Target, an OsmC family peroxiredoxin from Listeria: MTKPLKLVYTENGFDTGDLLIDDKMTAHTPADLMLMSIASCSAIVFRNILRKKRVDFTDLWVDATMERIPEEENRISAIHLHFKITGSHLDPHPLEKALKLTPKYCSMVRSVKKSIIVDESLEIMP

Starting nanobody, numbered sequentially along the chain: QVQLQESGGGLVQAGGSLRLSCAASGSLTDDNTVGWYRQAPGKQREFVAISKDDLTNDAGSVKGRFTISRDNAKNTVYLQMNSLEPEDTAVYYCNVVVKGIKYWGQGTQVTVSA

Predicted complex (target, then binder):
Amino acid sequence: MTKPLKLVYTENGFDTGDLLIDDKMTAHTPADLMLMSIASCSAIVFRNILRKKRVDFTDLWVDATMERIPEEENRISAIHLHFKITGSHLDPHPLEKALKLTPKYCSMVRSVKKSIIVDESLEIMP
Amino acid sequence: QVQLQESGGGLVQAGGSLRLSCAASGSLTDDNTVGWYRQAPGKQREFVAISKDDLTNDAGSVKGRFTISRDNAKNTVYLQMNSLEPEDTAVYYCNVVVKGIKYWGQGTQVTVSA
Repeated sequence: MTKPLKLVYTENGFDTGDLLIDDKMTAHTPADLMLMSIASCSAIVFRNILRKKRVDFTDLWVDATMERIPEEENRISAIHLHFKITGSHLDPHPLEKALKLTPKYCSMVRSVKKSIIVDESLEIMP
Repeated sequence: QVQLQESGGGLVQAGGSLRLSCAASGSLTDDNTVGWYRQAPGKQREFVAISKDDLTNDAGSVKGRFTISRDNAKNTVYLQMNSLEPEDTAVYYCNVVVKGIKYWGQGTQVTVSA
């Protein structure tokens, strides 16, 4: 069940209490929110798959970037999710398999698959 | 390890056409992201065209003129460039994502004379 969202315009942007949303440097943009939503969903899914496969990792993070098309009102054309992982004796094969499964189970990636190319890459860090 | 080799660049007059090729040393499937980027002198590398599965997105500056395609049987990605303009002058780079690893080619020069 989805609760209604209320956004109230202020001179500093749309304030949700926890986030300030506007097209200004001092706020999160709508594009930033879309990037955060897709990246966090993918990261949560990837982490959960790794745990189910009993992969013993120490740290996991994602660097996310996007491509835009200015002539189409700056719509997002691609999102690149670059995962970085640390741990002792990490085996690339289970990681590769988990990464390939991630977009299949990420609801946010599934929601945009007809308009935004989302890809996932992984780097094992020292 | 996947190696990428671009070819097909060169000098062409404005209004002309070129077809860039990017041969991959490994298997490509439709769910592998493939793309073309370009970098003009003094500028940052920019997106030109990208494709994954049934979706293709082109940069607005090249829409209608450039077409990305691939032939998975030959493990090759293409960029058909029509109606070339001097502003298209750049080094063009092929990009693929295979098994979670991003691969880049060394680039091929495209020069469009007025």

Every structure and binding outcome here is a computational prediction, not a measurement.

## Design 1

Thr56Asp and Ala59Gly alter CDR2, where Thr56 grazes target Ile117 and Ala59 has no steady contact. The variant's predicted grip is far looser than the starting sequence's. No reliable pose emerges, so the cause is unclear.

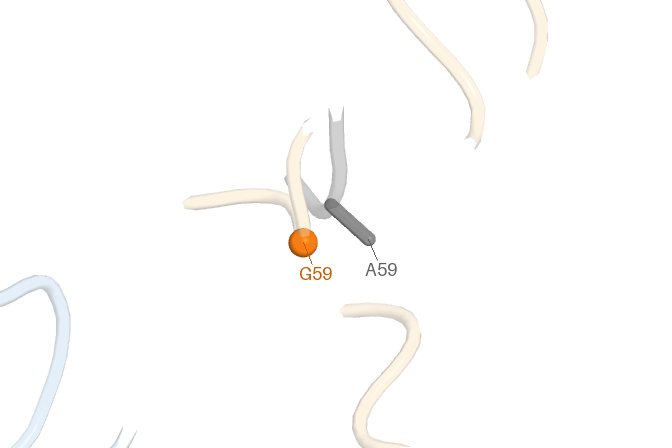
Ala59Gly, with no target residue near enough to draw; close-ups show old side chains gray, new ones orange and target residues blue. In every panel, a dashed line is a polar contact in that particular model; the text goes by what most predictions agree on, which may be fewer bonds.

## Design 2

Leu55Phe replaces a CDR2 leucine lying against target residues 114–117; Asp58Ala replaces one brushing target Ile69. The pair is predicted to reduce affinity. Phe55 misses target Ile116, and binder Thr33 loses its hydrogen bond to target Asp119. The ring may fit less closely than leucine.

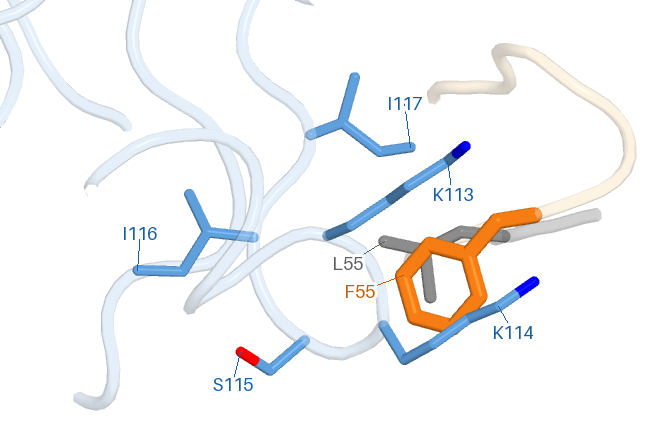
Leu55Phe beside target residues 113–117.

## Design 3

Lys52Ile replaces a CDR2 lysine that touches target Ile117, hydrogen-bonds to the Val118 backbone and salt-bridges Glu120. Gly100His changes a CDR3 residue whose backbone bonds to that of target Leu122. Together they likely make a far looser binder. The pose is uncertain, though isoleucine cannot supply lysine's polar contacts.

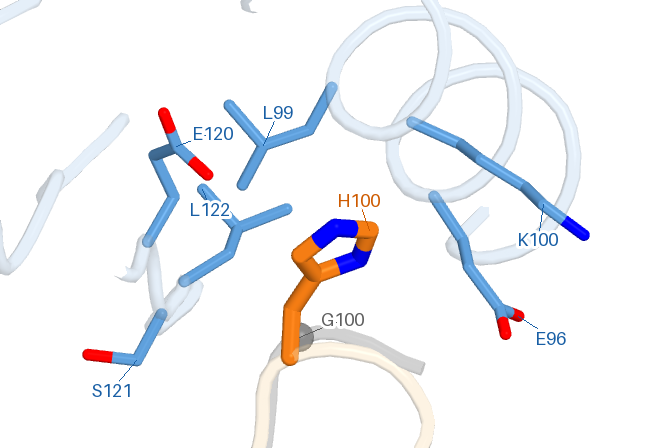
Gly100His near target Glu96, Leu99 and Leu122.

## Design 4

Gly100Val and Lys102Arg alter CDR3, where Gly100 bonds to the target Leu122 backbone and Lys102 rests on target Ser121. Predicted affinity is improved, and this becomes the parent sequence. Val100 keeps the backbone bond and adds packing against target Glu96, Leu99 and Leu122. Arg102 hydrogen-bonds to target His80 and salt-bridges Asp119. Either gain could outweigh the lost bridge between binder Lys52 and target Glu120.

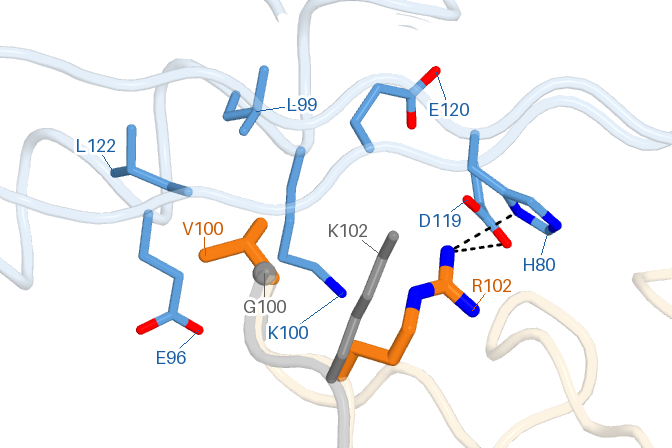
Gly100Val and Lys102Arg with target His80, Leu99, Asp119 and Leu122.

## Design 5

Leu55Phe, on target residues 114–117, joins Asn57Tyr; Asn57 hydrogen-bonds to target Arg75 and the Ser77 and Ser115 backbones. The modelled complex shows severely impaired binding. Tyr57 keeps only the Ser115 hydrogen bond, and Phe55 leaves target Ser115 and Ile116. Two rings may crowd CDR2.

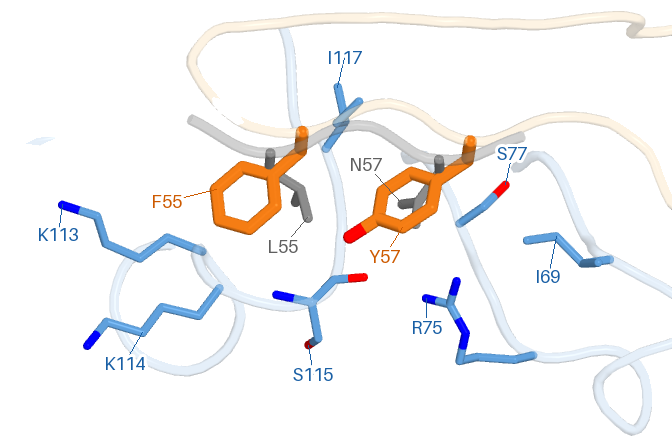
Asn57Tyr and Leu55Phe with target Arg75, Ser77, Ser115 and Ile117.

## Design 6

Lys52Tyr and Leu55Phe replace residues holding the target's Val118 backbone and residues 114–117, respectively. The change is predicted to hurt binding badly. Tyr52 touches target Ile117 but loses the backbone bond, while binder hydrogen bonds to target Asp119 and Glu67 disappear, suggesting that the bulk shifts the interface.

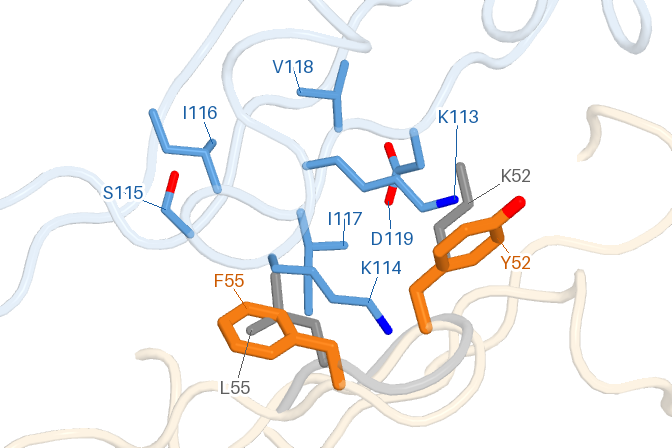
Leu55Phe and Lys52Tyr with target Ile116, Ile117 and Val118.

## Design 7

Asn57Tyr and Arg102Gln replace the partners of target Arg75, Ser77 and Ser115, and of His80 and Asp119, respectively. The predicted grip is much looser than the parent's. Tyr57 packs broadly, but Gln102 trades target His80 and Asp119 for Ser121. Losing that salt bridge plausibly contributes.

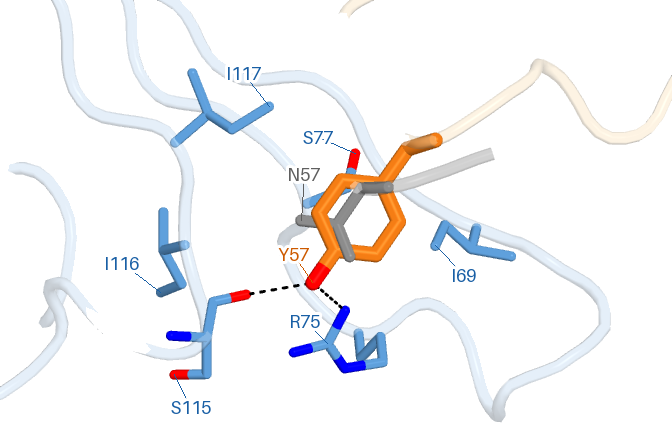
Asn57Tyr among target Ile69, Arg75, Ser77 and Ile117.

## Design 8

Leu55His and Val100Thr make two hydrophobic residues polar: one covers target residues 114–117, the other Glu96, Leu99 and Leu122. They are predicted to reduce affinity. His55 bonds to the target Lys114 backbone but misses Ile116, and Thr100 stops packing on target Leu122. Reduced hydrophobic contact may be the cost.

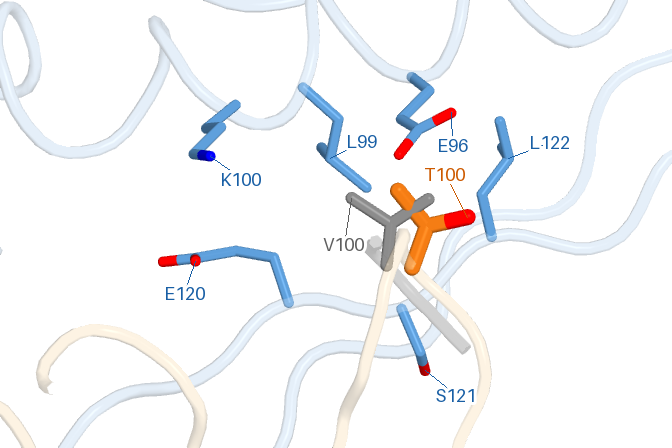
Val100Thr near target Glu96, Leu99, Ser121 and Leu122.

## Design 9

Ser51Leu enlarges a CDR2 residue skimming target Ile117; Leu55Met changes the one covering target residues 114–117. The result is likely a looser binder. Both keep their contacts, and only binder Phe47's packing on target Ile69 is lost, which explains little.

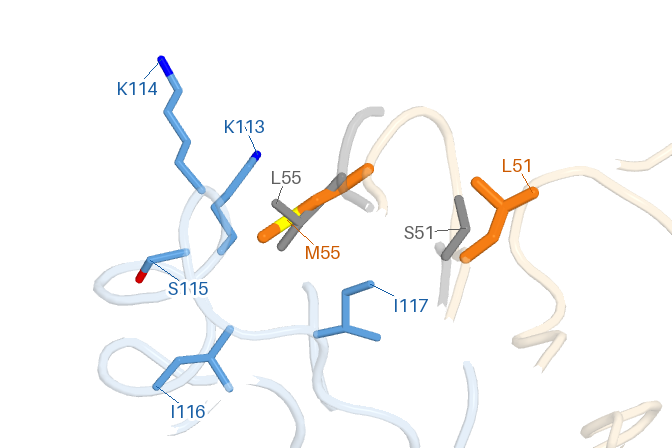
Leu55Met and Ser51Leu beside target residues 113–117.

## Design 10

Asn57Val removes hydrogen bonds to target Arg75, Ser77 and Ser115; Lys99Pro replaces a CDR3 lysine against target Glu96. Predicted affinity is improved, making this the parent sequence. Val57 packs on target Ser77 and Ile117, Pro99 and Val100 reach target Lys100, and binder Lys52 regains target Glu120. Compact valine may suit this strand surface, and proline may steady CDR3; their effects are not separated.

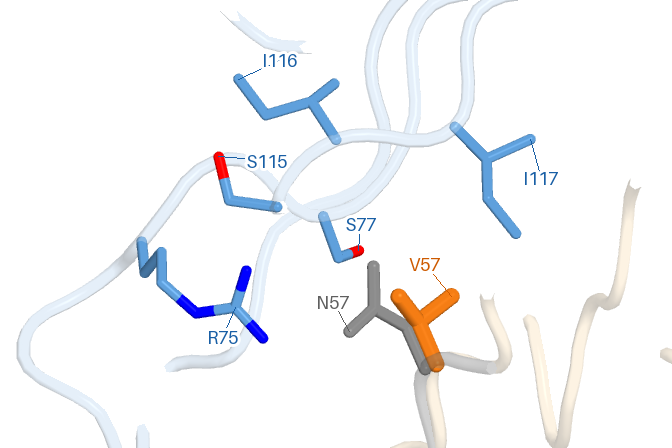
Asn57Val with target Arg75, Ser77, Ser115 and Ile117.

## Design 11

Val57Leu and Pro99Arg enlarge residues touching target Ser77 and Ile117, and Glu96 and Lys100, respectively. Modelled binding is strongly impaired. Leu57 keeps its partners and Arg99 salt-bridges target Glu96, but binder Lys52 and Lys63 lose their bridges to target Glu120 and Glu72. The extra bulk may displace the binder.

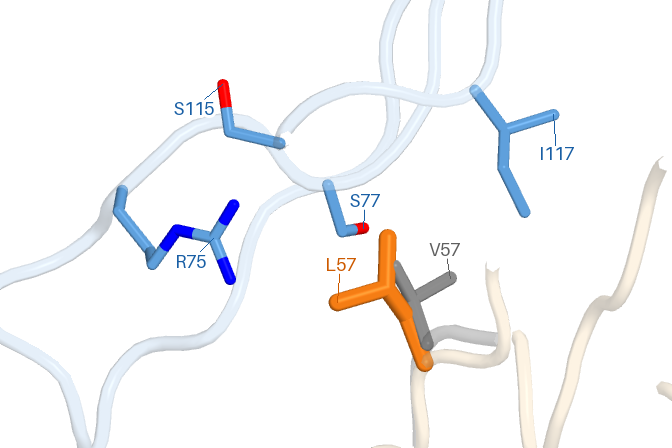
Val57Leu beside target Ser77 and Ile117.

## Design 12

Leu55Gln changes the cover over target residues 114–117; Val97Ser changes a CDR3 residue lightly touching target residues 119–121. The change is predicted to hurt binding greatly. No dependable pose results, but both substitutions give up hydrophobic surface that may be needed.

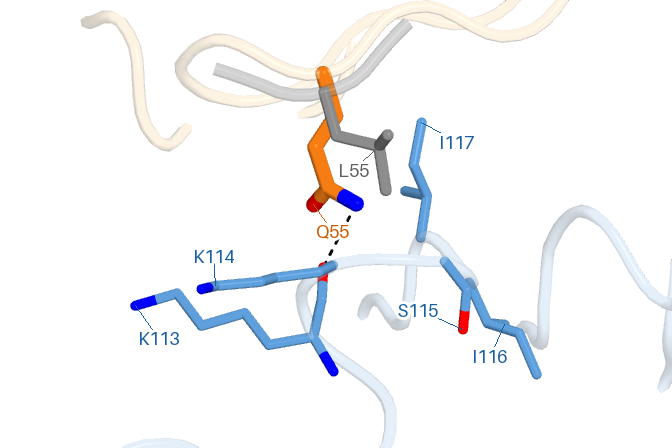
Leu55Gln beside target residues 113–117.

## Design 13

Ile50Tyr replaces a CDR2 residue packed on target Ile117, and Asp58Gln one brushing target Ile69. The predicted grip is far looser. Gln58 stays peripheral, while Tyr50 abandons target Ile117 to hydrogen-bond with His80, apparently a poor exchange for hydrophobic packing.

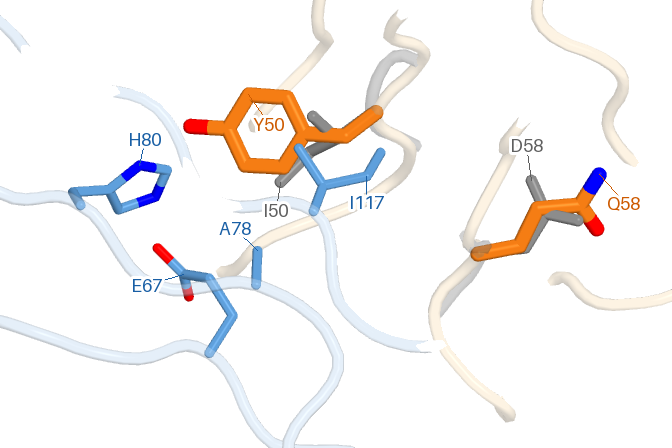
Ile50Tyr and Asp58Gln with target Glu67, His80 and Ile117.

## Design 14

Ser51Asp and Thr56Ser change two residues at the edge of target Ile117. They are predicted to reduce affinity sharply. Their own contacts stay marginal, yet the salt bridges to target Glu120 and Glu72 vanish, perhaps because CDR2 changes shape.

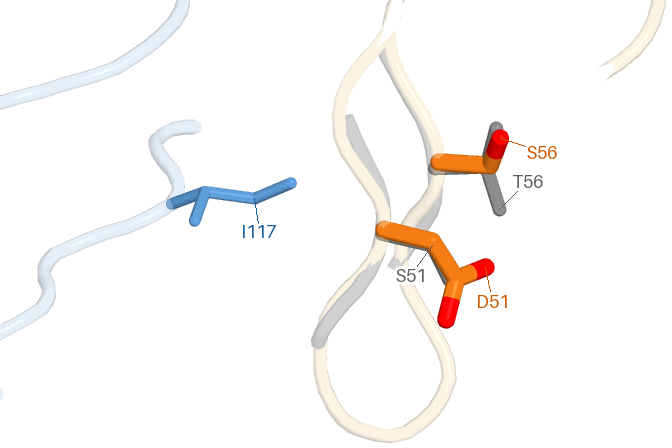
Ser51Asp and Thr56Ser near target Ile117.

## Design 15

Pro99Arg and Val100His replace residues against the target's helix at Glu96 and Lys100; Val100 also touches target Leu99 and Leu122. The binder is likely neither tighter nor looser, so the parent stays. Arg99 touches only target Glu96, to which His100 hydrogen-bonds, perhaps offsetting lost packing on Leu122. Both substitutions are tolerated here, casting suspicion on their earlier partners, Val57Leu and Lys52Ile.

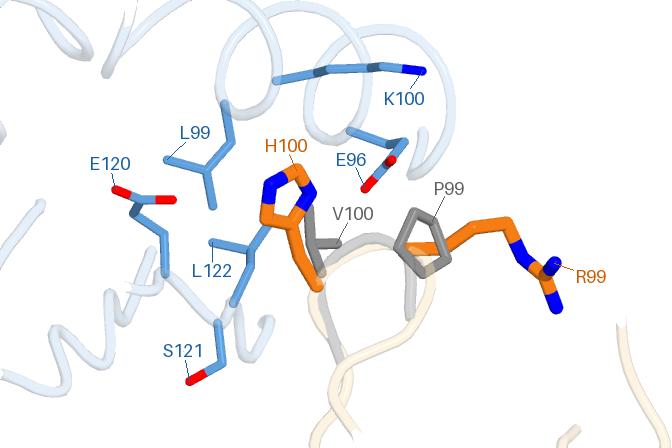
Val100His and Pro99Arg with target Glu96, Leu99, Lys100 and Leu122.

## Design 16

Ser51Ala changes a residue grazing target Ile117; Val100Leu lengthens one against target Glu96, Leu99, Lys100 and Leu122. Predicted affinity is heavily compromised. Leu100 loses only target Lys100 and Ala51 stays marginal, so contacts hardly account for the drop.

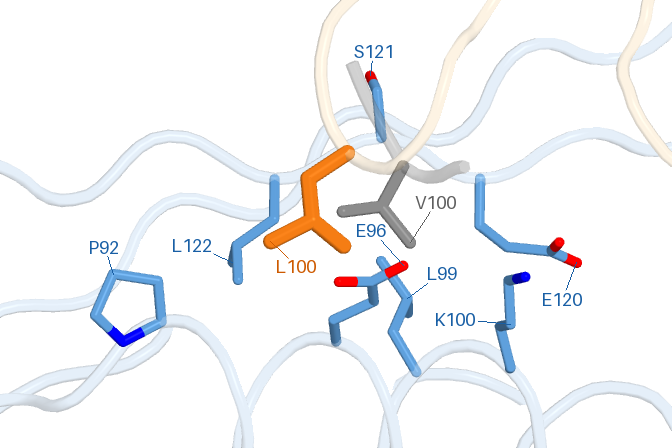
Val100Leu near target Glu96, Leu99, Lys100 and Leu122.

## Design 17

Ile50Val shortens a residue on target Ile117; Val97Tyr enlarges one skirting target residues 119–121. Predicted binding is severely impaired. Without a trustworthy pose, lost packing at 50 and crowding at 97 remain guesses.

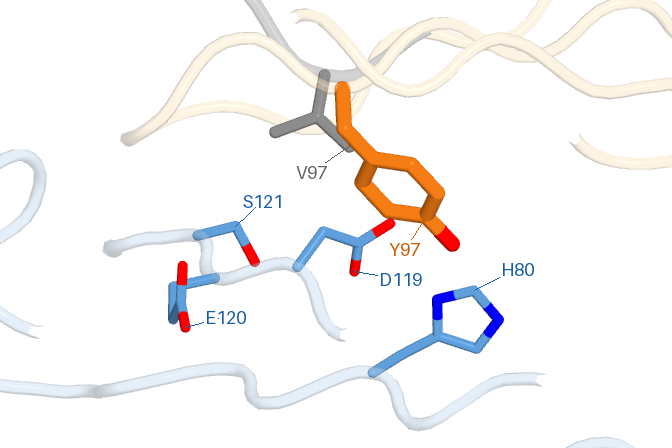
Val97Tyr near target His80 and residues 119–121.

## Design 18

Asn32Asp changes a CDR1 residue just reaching target Lys100; Pro99Tyr replaces the proline on target Glu96 and Lys100. The change is predicted to be about neutral, and the parent stays. Asp32 remains marginal. Tyr99 adds target Lys97, possibly balancing binder Lys52's lost bonds to target Val118 and Glu120.

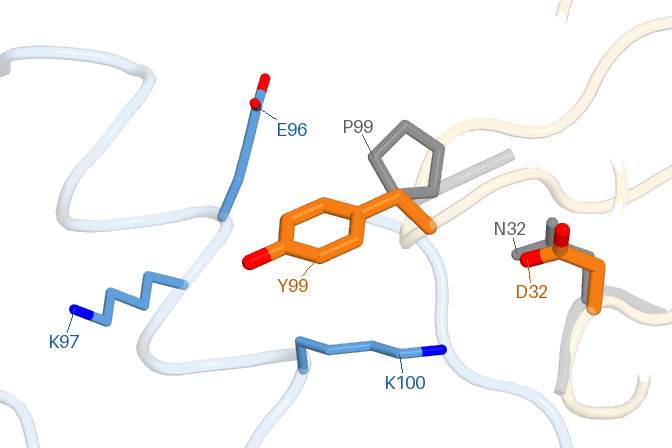
Pro99Tyr and Asn32Asp with target Glu96, Lys97 and Lys100.

## Overall best

Design 10 carries Asn57Val, Lys99Pro, Gly100Val and Lys102Arg. It is predicted to bind far better than the starting nanobody, with a confidently modelled interface.

Final sequence: QVQLQESGGGLVQAGGSLRLSCAASGSLTDDNTVGWYRQAPGKQREFVAISKDDLTVDAGSVKGRFTISRDNAKNTVYLQMNSLEPEDTAVYYCNVVVPVIRYWGQGTQVTVSA

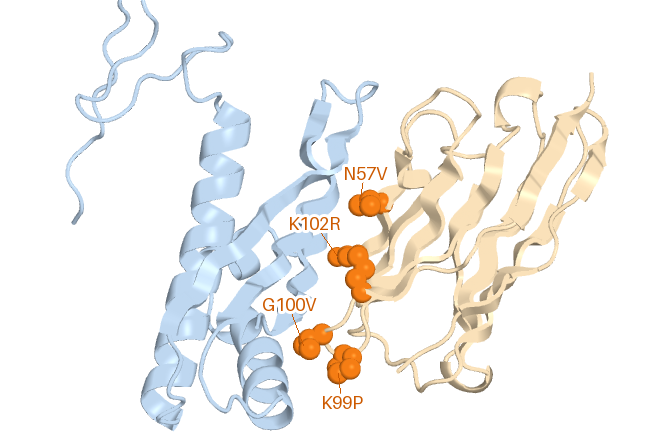
The final complex, target pale blue and binder pale orange, with substituted side chains as orange spheres.

## What this target wants

Substitutions came in pairs, so individual preferences are inferences. Around target Ile117, the predictions favor aliphatic side chains on the binder: Ile50, Leu55 and a compact Val57. Binder Lys52 adds a bond to the target Val118 backbone and a bridge to Glu120.

In CDR3, they favor Val100, which covers target Leu99 and Leu122 while bonding to the latter's backbone, although histidine can serve. Arg102 supplies a long, positive side chain for target His80 and Asp119. Position 99 is permissive, with proline, arginine and tyrosine all appearing in comparable designs. Binder Asp31, Thr33, Tyr37, Phe47 and Lys63 provide supporting contacts.

The predictions argue against aromatic rings at binder positions 50, 52, 55 and 57, and against replacing Leu55 at all. Light contact does not make a position safe to change: every design altering binder residue 51, 56, 58 or 97 is predicted to bind worse.